# Fitting a nanobody to a Streptomyces zinc-ribbon protein

The surface covered by this nanobody, on a zinc-ribbon domain-containing protein from Streptomyces, was built around a helix. That helix displayed valine, tyrosine and leucine side chains between flanking arginines. Nearby lay a short helical segment, a tryptophan-bearing loop and the ends of the chain, which offered a mixture of nonpolar surface and backbone groups available for hydrogen bonding.

Target sequence: MGYELRAQYAEGASPSSAGPLLEIWHMTEEGETQALCGRRLDPAAWTQPSTAWGTPAADPFCRECGVRYLRMGVG

Starting nanobody: EVQLVESGGGLVQPGRSLTLSCAASGFTIRFRIMGWYRQAPGKQRELVAAILGDITVNADSVKGRFTISRDNAKNSIYLQMNSLRPEDTALYYCAARDPGKTRKQYWGQGTQVTVSS

Co-folded model of the target and the binder:
Amino acid sequence: MGYELRAQYAEGASPSSAGPLLEIWHMTEEGETQALCGRRLDPAAWTQPSTAWGTPAADPFCRECGVRYLRMGVG
Amino acid sequence: EVQLVESGGGLVQPGRSLTLSCAASGFTIRFRIMGWYRQAPGKQRELVAAILGDITVNADSVKGRFTISRDNAKNSIYLQMNSLRPEDTALYYCAARDPGKTRKQYWGQGTQVTVSS
């Protein structure tokens, strides 16, 4: 099971709004709506591949999600 | 061919500093999780530090003493190790993986750090 980025929008915005105001990107497991940091995200929110993390396409990015993902590491 | 080559290990006295380097070839490190792990004799391999983008983490045991960094132009990561202690003695490995779903992780051969009087 992999991971993906999922958008959090500014309060009152939605992915269906014309020109929705993105607040920040989060990391989730693919298909999940709860971010690694614990925040619940809109199931209809935009997503992008986790490889976008660290690029302008995923700026800004939730630091707590990043820290938690990095600490998962691999065995 | 993907390769990670560690260097900079050696024998040092307690309290001294050492810088480890890891040069990657066959892929670019810019968008990958890069990390340092270590394994002491008789112990399990443990994460020492990891980096992607501007986000870094360190193991609690090295917090405040070790700093991971990267140089995308040189396709390399570094581990600055300050205030070395005998318990830091280990084989240090560089590792790389994609942030996505893959379980594949690439490992270097390791560089030995020995902290002893």

All structures and binding outcomes here were computed predictions, and none was measured experimentally. Residues are numbered sequentially along each chain, without an antibody numbering scheme. Target residues are always identified as such, and all others belong to the nanobody.

In the starting model, all three complementarity-determining regions (CDRs) met the target. F31 and I33 of CDR1 lay against the tryptophan loop and the main helix, respectively. In CDR2, L52 contacted target W53, while I55 and V57 covered the helix around target V67 and L70. CDR3 made hydrogen bonds to target S50 and Y69 and reached target V74. Each mutant was made from, and compared with, the best design up to that point, called the baseline.

## 1. K101D

Reversing a charge in CDR3 with K101D was predicted to be harmless, though it brought no gain. The lysine had rested against target G2, whereas the shorter aspartate only grazed target Y69. The contact near the target's N-terminus therefore seemed to contribute little, and the starting design remained the baseline.

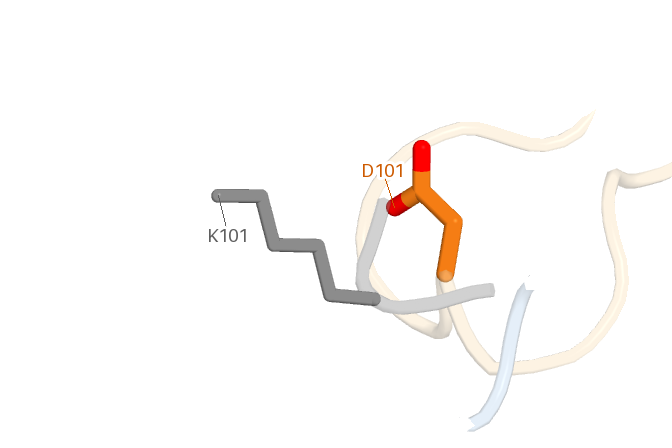
K101D is shown with the old binder laid onto the new pose, the old side chain gray and the new one orange; target residues, blue in the close-ups, are too distant to be drawn here. In every panel, a dashed line is a polar contact in that particular model; the discussion ignores those that don't recur across predictions.

## 2. P99Y

The CDR3 substitution P99Y left predicted affinity about the same and was not kept. Proline had lain against target T51 while its backbone hydrogen-bonded to target S50 and Y69. Tyrosine preserved the contact with the threonine but lost those bonds. Elsewhere, R97 and R103 formed new hydrogen bonds to the backbone of target L70 and M72, respectively, which may have compensated.

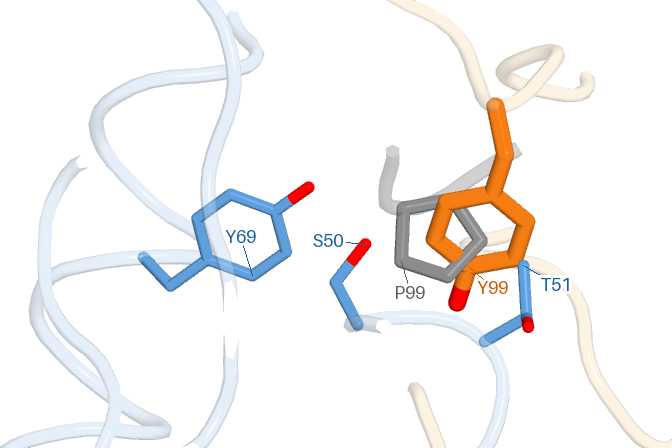
P99Y is shown with target S50, T51 and Y69, the old binder laid onto the new pose.

## 3. D54K

Neither a predicted gain nor a loss followed from D54K in CDR2, so the baseline stood. Exchanging an acid for a base near target R63 might have turned attraction into repulsion. Both side chains made only marginal contact with that arginine, however, and were probably too loosely engaged for charge to matter much. A new hydrogen bond from R97 to the backbone of target M72 brought no evident benefit.

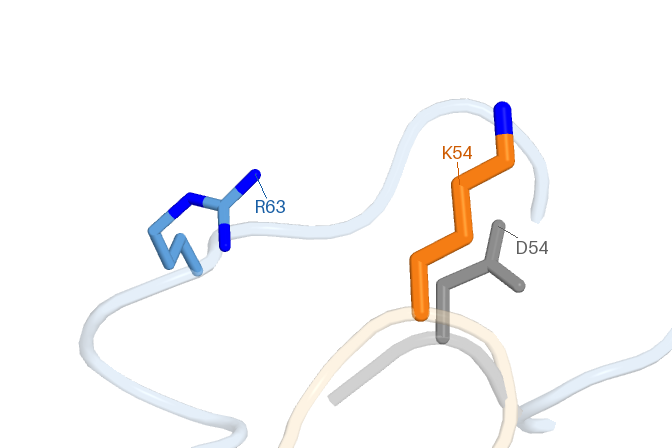
D54K is shown beside target R63.

## 4. I33F/I51K/R97W

The mutant I33F/I51K/R97W, with a substitution in each CDR, gave a predicted loss and was set aside. In the baseline, I33 had contacted target Y69 and L70, and I51 had skimmed the same leucine. R97 had hydrogen-bonded to target Y69 and lain against target V74.

The mutant could not be placed reliably on the target, so its contacts were unknown. Crowding by the larger rings, removal of the arginine's hydrogen bond and introduction of a charge at a hydrophobic position were all plausible causes.

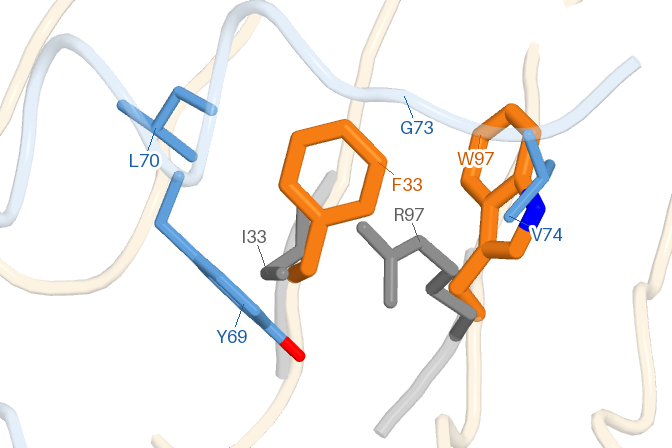
R97W and I33F are shown with target Y69, L70, G73 and V74, the mutant laid onto the earlier design's pose.

## 5. F31Y/L52H

Predicted affinity increased greatly with F31Y/L52H, which became the new baseline. Both positions faced the tryptophan loop. In CDR2, L52 had offered only nonpolar contact with target W53. Histidine kept that contact, extended it to target G54 and added a hydrogen bond to the tryptophan's backbone. In CDR1, Y31 still lay against target T55 but gave up phenylalanine's contact with target G54. I33 also gained contact with target W53.

An imidazole ring combines a flat face with polar nitrogens, a plausible match for a loop presenting both an aromatic side chain and free backbone groups. This suggested histidine as the main contributor, although the substitutions were not tested separately.

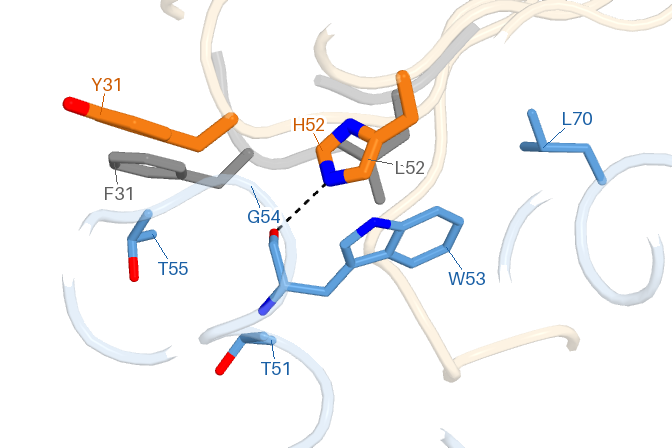
L52H and F31Y are shown with target T51, W53, G54, T55 and L70.

## 6. H52S/N58D/Q105W

Combining substitutions in CDR2 and CDR3 as H52S/N58D/Q105W was predicted to be very harmful, and the baseline was retained. H52 had engaged the tryptophan loop, the backbone of N58 had bonded to target R71, and Q105 had rested on target V74. No dependable binding arrangement emerged for the mutant. Serine may have been too short to replace the histidine ring, but the added charge at 58 or bulk at 105 could also have been responsible.

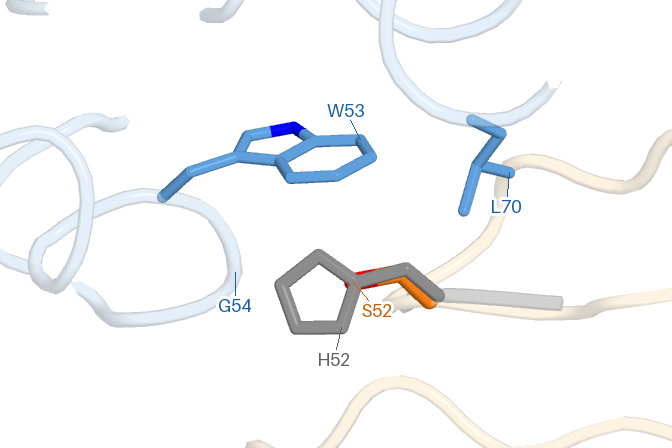
H52S is shown with target W53, G54 and L70.

## 7. I33V

Shortening a CDR1 side chain by one carbon with I33V produced a predicted gain, and the substitution was carried forward. Isoleucine had contacted target W53, Y69 and L70, of which valine kept only the leucine. Meanwhile, framework residue Y37 gained a hydrogen bond to the backbone of target V74, and D98 came against target T51. The smaller side chain may have let the nanobody settle differently, trading local contact for a better fit elsewhere.

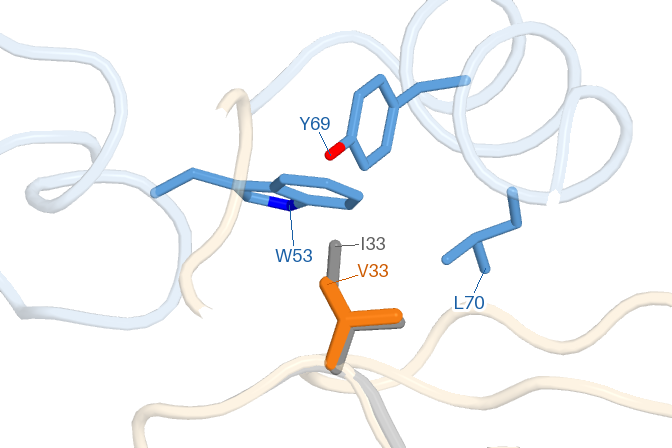
I33V is shown with target W53, Y69 and L70.

## 8. V57L

Predicted affinity decreased with V57L in CDR2, so valine stayed. It had fitted against target V67, L70 and R71 on the main helix, and leucine no longer met the first of these. The contact of V33 with target L70 also disappeared, as did the backbone hydrogen bond from N58 to target R71. Leucine is longer than valine and branches farther from the backbone. Since both are hydrophobic, shape was the likely difficulty.

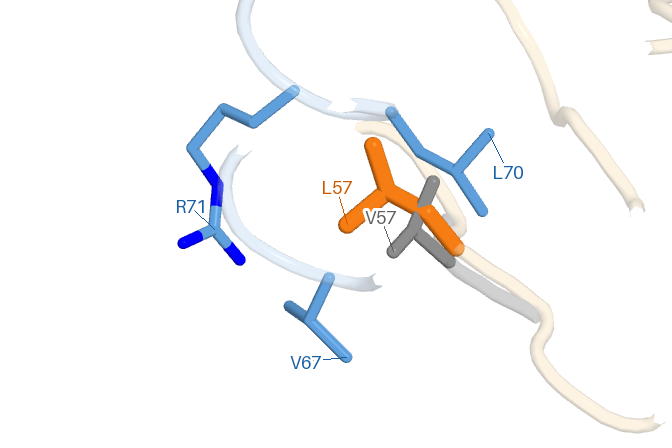
V57L is shown with target V67, L70 and R71.

## 9. A50Y/N58E/G100A

A large predicted loss ruled out A50Y/N58E/G100A. In CDR2, the small A50 had sat against target L70, while the backbones of N58 and of G100 in CDR3 had bonded to target R71 and Y69, respectively. The mutant's position on the target was too uncertain for new contacts to be read. Tyrosine may not have fitted in the space of a methyl group, and alanine may have restricted the CDR3 backbone, but neither effect could be separated from that of the glutamate.

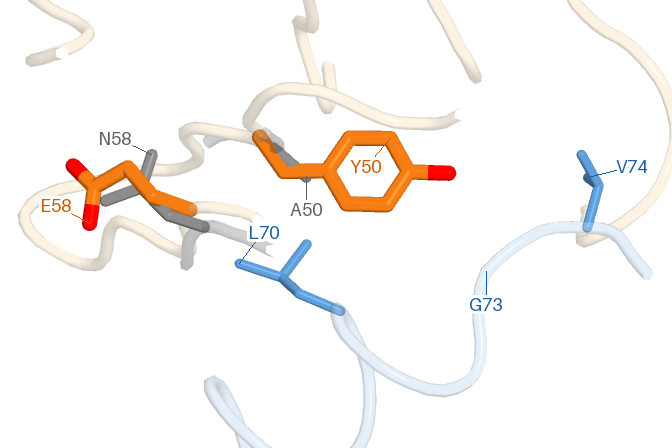
A50Y and N58E are shown with target L70, G73 and V74.

## 10. Y31E/A50M

The pair Y31E/A50M, in CDR1 and CDR2, was predicted to be strongly harmful and was discarded. Glutamate lost the tyrosine's contact with target T55 and found no stable partner. Methionine only brushed target L70 and G73, where alanine had fitted against the leucine.

Y37 also lost its hydrogen bond to target V74, H52 its contact with target G54, and R97 its packing against target Y69. In addition, K63 came close to the like-charged target R71. Such scattered changes suggested a shift of the whole interface, perhaps from crowding at position 50.

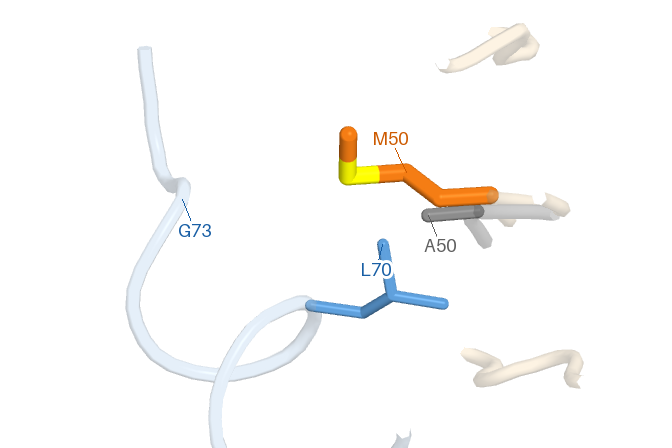
A50M is shown with target L70 and G73.

## 11. G53A/D98E/K101D

Together, G53A/D98E/K101D were predicted to be helpful, and all three entered the baseline. In CDR2, alanine made glancing contact with target W53 and G54, where glycine had made nothing lasting. In CDR3, E98 lay against target T51 as aspartate had, and D101 kept the backbone hydrogen bond to target Y69 that K101 had by then acquired. H52 lost its contact with target G54.

These modest changes did not explain the gain. K101D alone had been neutral in the starting design, which hinted at the other substitutions, but its surroundings had since changed.

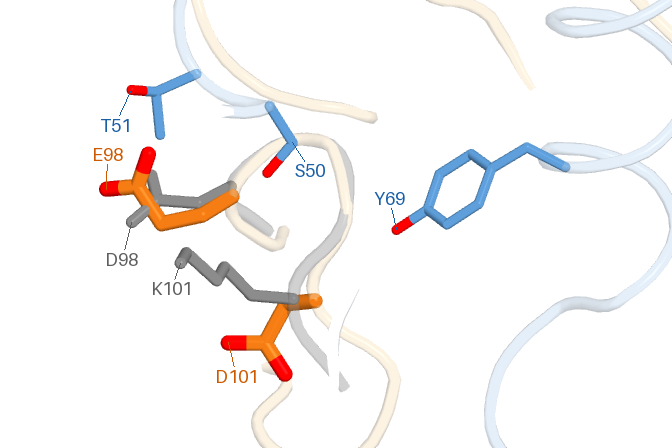
K101D and D98E are shown with target S50, T51 and Y69.

## 12. D54E/T56G/G100Q

With D54E/T56G/G100Q, predicted affinity decreased sharply, and the baseline was unchanged. CDR2 positions 54 and 56 remained on the fringes of target R63 and L70, respectively. The visible changes were in CDR3, where the backbone of residue 100 switched its hydrogen bond from target Y69 to target S50. P99 made the opposite switch and lost contact with target T51 and W53.

Glycine permits backbone angles that other residues disfavor, so replacing it may have moved the loop out of register. Added flexibility from the new glycine at 56 could also have contributed.

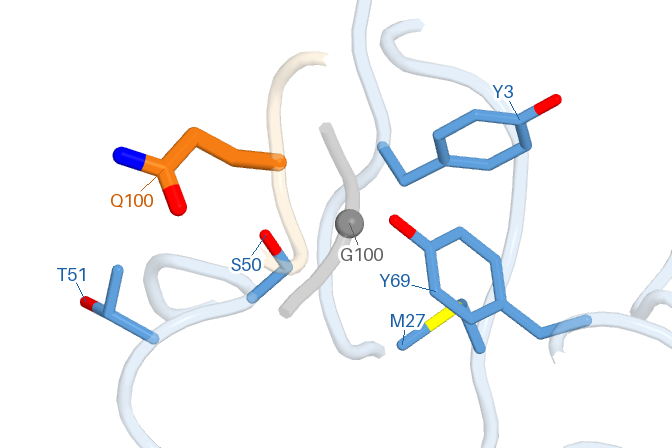
G100Q is shown with target Y3, M27, S50, T51 and Y69.

## 13. H52F/T102I/Q105H

The mutant H52F/T102I/Q105H incurred a large predicted loss and was not adopted. Phenylalanine covered target W53 and G54 but could not make histidine's hydrogen bond. In CDR3, isoleucine likewise gave up threonine's bond to the backbone of target M1, while keeping contact with target Y3 and adding target Y69 and M72. H105 merely skimmed target G73, where glutamine had rested on target V74.

A50 also parted from target L70, and R97 redirected its hydrogen bonding to the backbone of target Y69 and L70. The added nonpolar contact apparently did not repay the interactions that were lost.

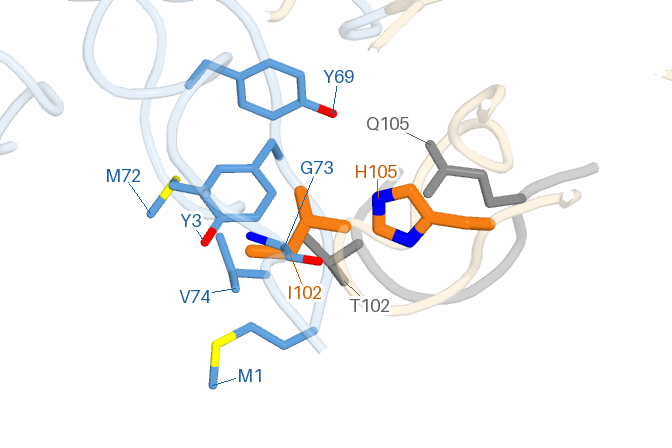
T102I and Q105H are shown with target M1, Y3, Y69, M72, G73 and V74.

## 14. H52K/R103E

H52K/R103E was predicted to be harmful, leaving the baseline in place. Lysine reproduced both the contact with target W53 and the hydrogen bond to its backbone. In CDR3, R103 had lightly touched target M1 and V74, and glutamate reached only the methionine. P99 lost contact with target W53 and gained it with target S50. A flexible lysine may have been a poorer fit than a rigid ring, though the charge reversal at 103 was another possible cause.

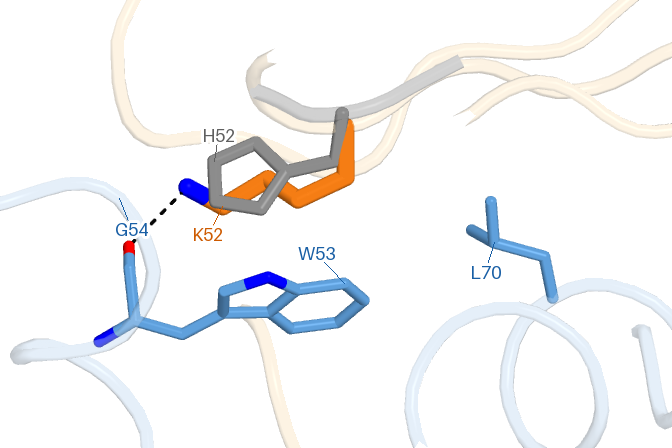
H52K is shown with target W53, G54 and L70.

## 15. I29V

The CDR1 substitution I29V was predicted to be harmless but offered no advantage and was not retained. Neither side chain made persistent contact with the target. The backbone hydrogen bond from N58 to target R71 vanished without evident cost, suggesting that its disappearance had not been the main problem with V57L.

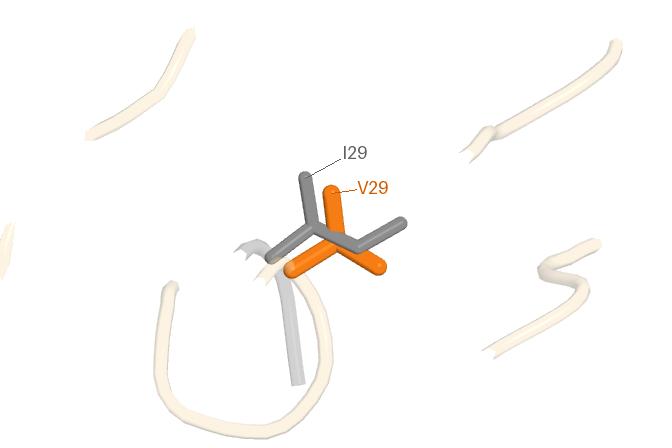
I29V is shown with no target residue near enough to be drawn.

## 16. N58D/G100Y/D101Y

A predicted loss accompanied N58D/G100Y/D101Y, and the mutant was dropped. Aspartate at 58 preserved the backbone bond to target R71. By contrast, neither tyrosine found a stable contact, and the backbone bonds from positions 100 and 101 to target Y69 were gone. P99 lost its hold on target S50 and W53, and R97 shifted its hydrogen bonding to the helix backbone. The bulky rings probably disturbed a CDR3 conformation that presented main-chain groups to the target.

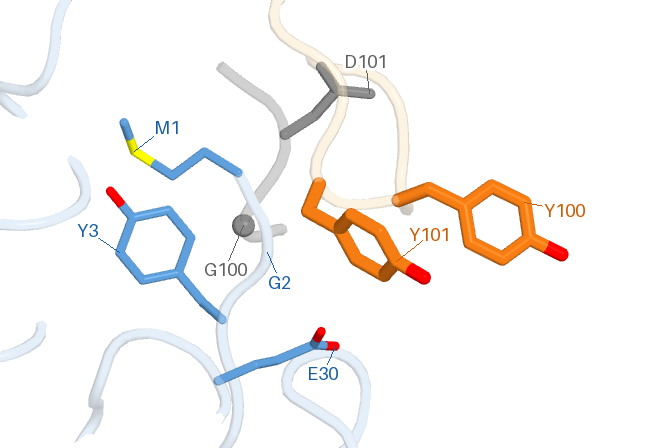
G100Y and D101Y are shown with target M1, G2, Y3 and E30, the old binder laid onto the new pose.

## 17. H52V/R103Y

Predicted affinity decreased steeply for H52V/R103Y, which was also set aside. The mutant had no trustworthy placement from which to assign contacts. Valine lacks both the ring and the polar atoms with which H52 had engaged target W53, whereas R103 had only bordered target M1 and V74. Position 52 was thus the likelier source of the loss, although the tyrosine could not be excluded.

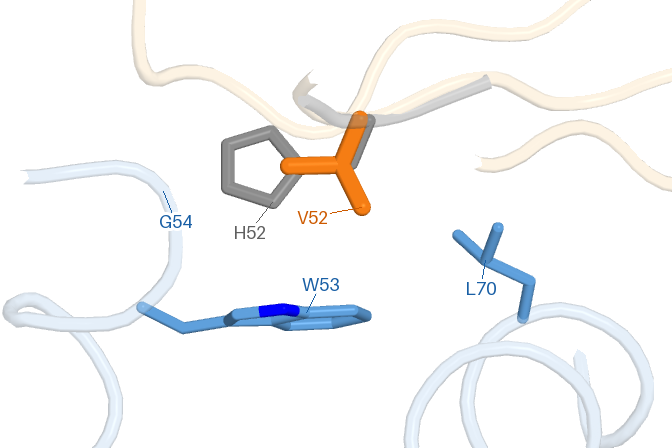
H52V is shown with target W53, G54 and L70.

## 18. H52L/E98D

Restoring two starting residues with H52L/E98D caused a large predicted loss, so the baseline held. Leucine still lay against target W53 but made no hydrogen bond to its backbone. The shorter aspartate only grazed target T51 and Y69, where glutamate had rested against the threonine. A new contact between Y31 and target G54 did not make up the difference. The result agreed with the gains in mutants 5 and 11, without showing how much each position contributed.

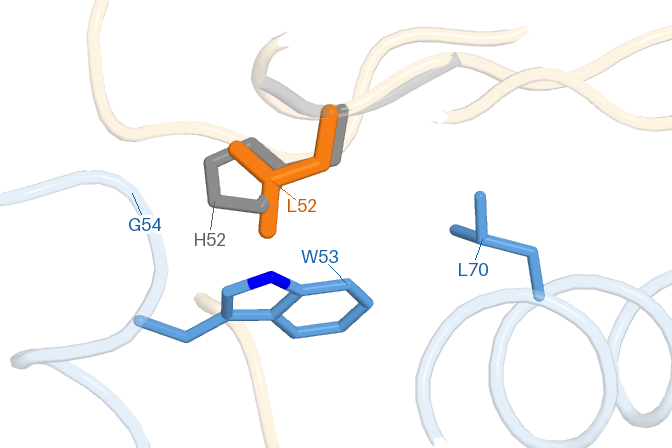
H52L is shown with target W53, G54 and L70.

## The resulting design and the target's preferences

The best design overall was mutant 11, which carried F31Y/I33V/L52H/G53A/D98E/K101D relative to the start. It showed a large predicted gain over the starting nanobody, and its interface was modelled with confidence.

Final nanobody: EVQLVESGGGLVQPGRSLTLSCAASGFTIRYRVMGWYRQAPGKQRELVAAIHADITVNADSVKGRFTISRDNAKNSIYLQMNSLRPEDTALYYCAAREPGDTRKQYWGQGTQVTVSS

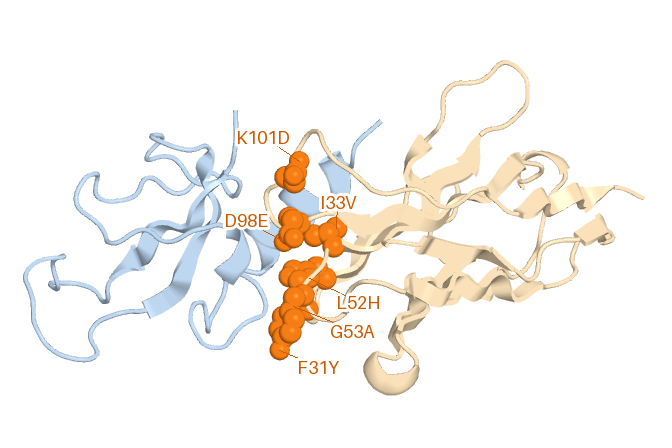
The whole final complex is shown with the target pale blue, the binder pale orange and the side chains that differ from the start as orange spheres.

Along the main helix, the predictions favored compact aliphatic side chains. V33, A50, I55 and V57 surrounded target L70, and single substitutions showed valine to be preferred over isoleucine at 33 and over leucine at 57. Both mutants that enlarged A50 fared much worse, though each carried other changes. Around this core, R97 hydrogen-bonded to target Y69 and joined Q105 against target V74. The framework also took part, with Y37 bonding to the backbone of target V74, L47 contacting target R71, and D60 forming a salt bridge with that arginine.

At the tryptophan loop, the predictions favored histidine at 52, which could both lie against target W53 and bond to its backbone, accompanied by Y31 and A53. Every mutant that replaced the histidine lost predicted affinity, always alongside other substitutions, and the loss was least severe in the one that preserved the bond.

In CDR3, the favored arrangement placed E98 against target T51, the backbone of residues 99 to 101 in reach of target S50 and Y69, and the T102 hydroxyl at the backbone of target M1. Charge reversal was tolerated at 54 and 101. The changes to avoid, on these predictions, were added bulk around target L70, replacement of G100, and exchange of hydrogen-bonding side chains for purely nonpolar ones.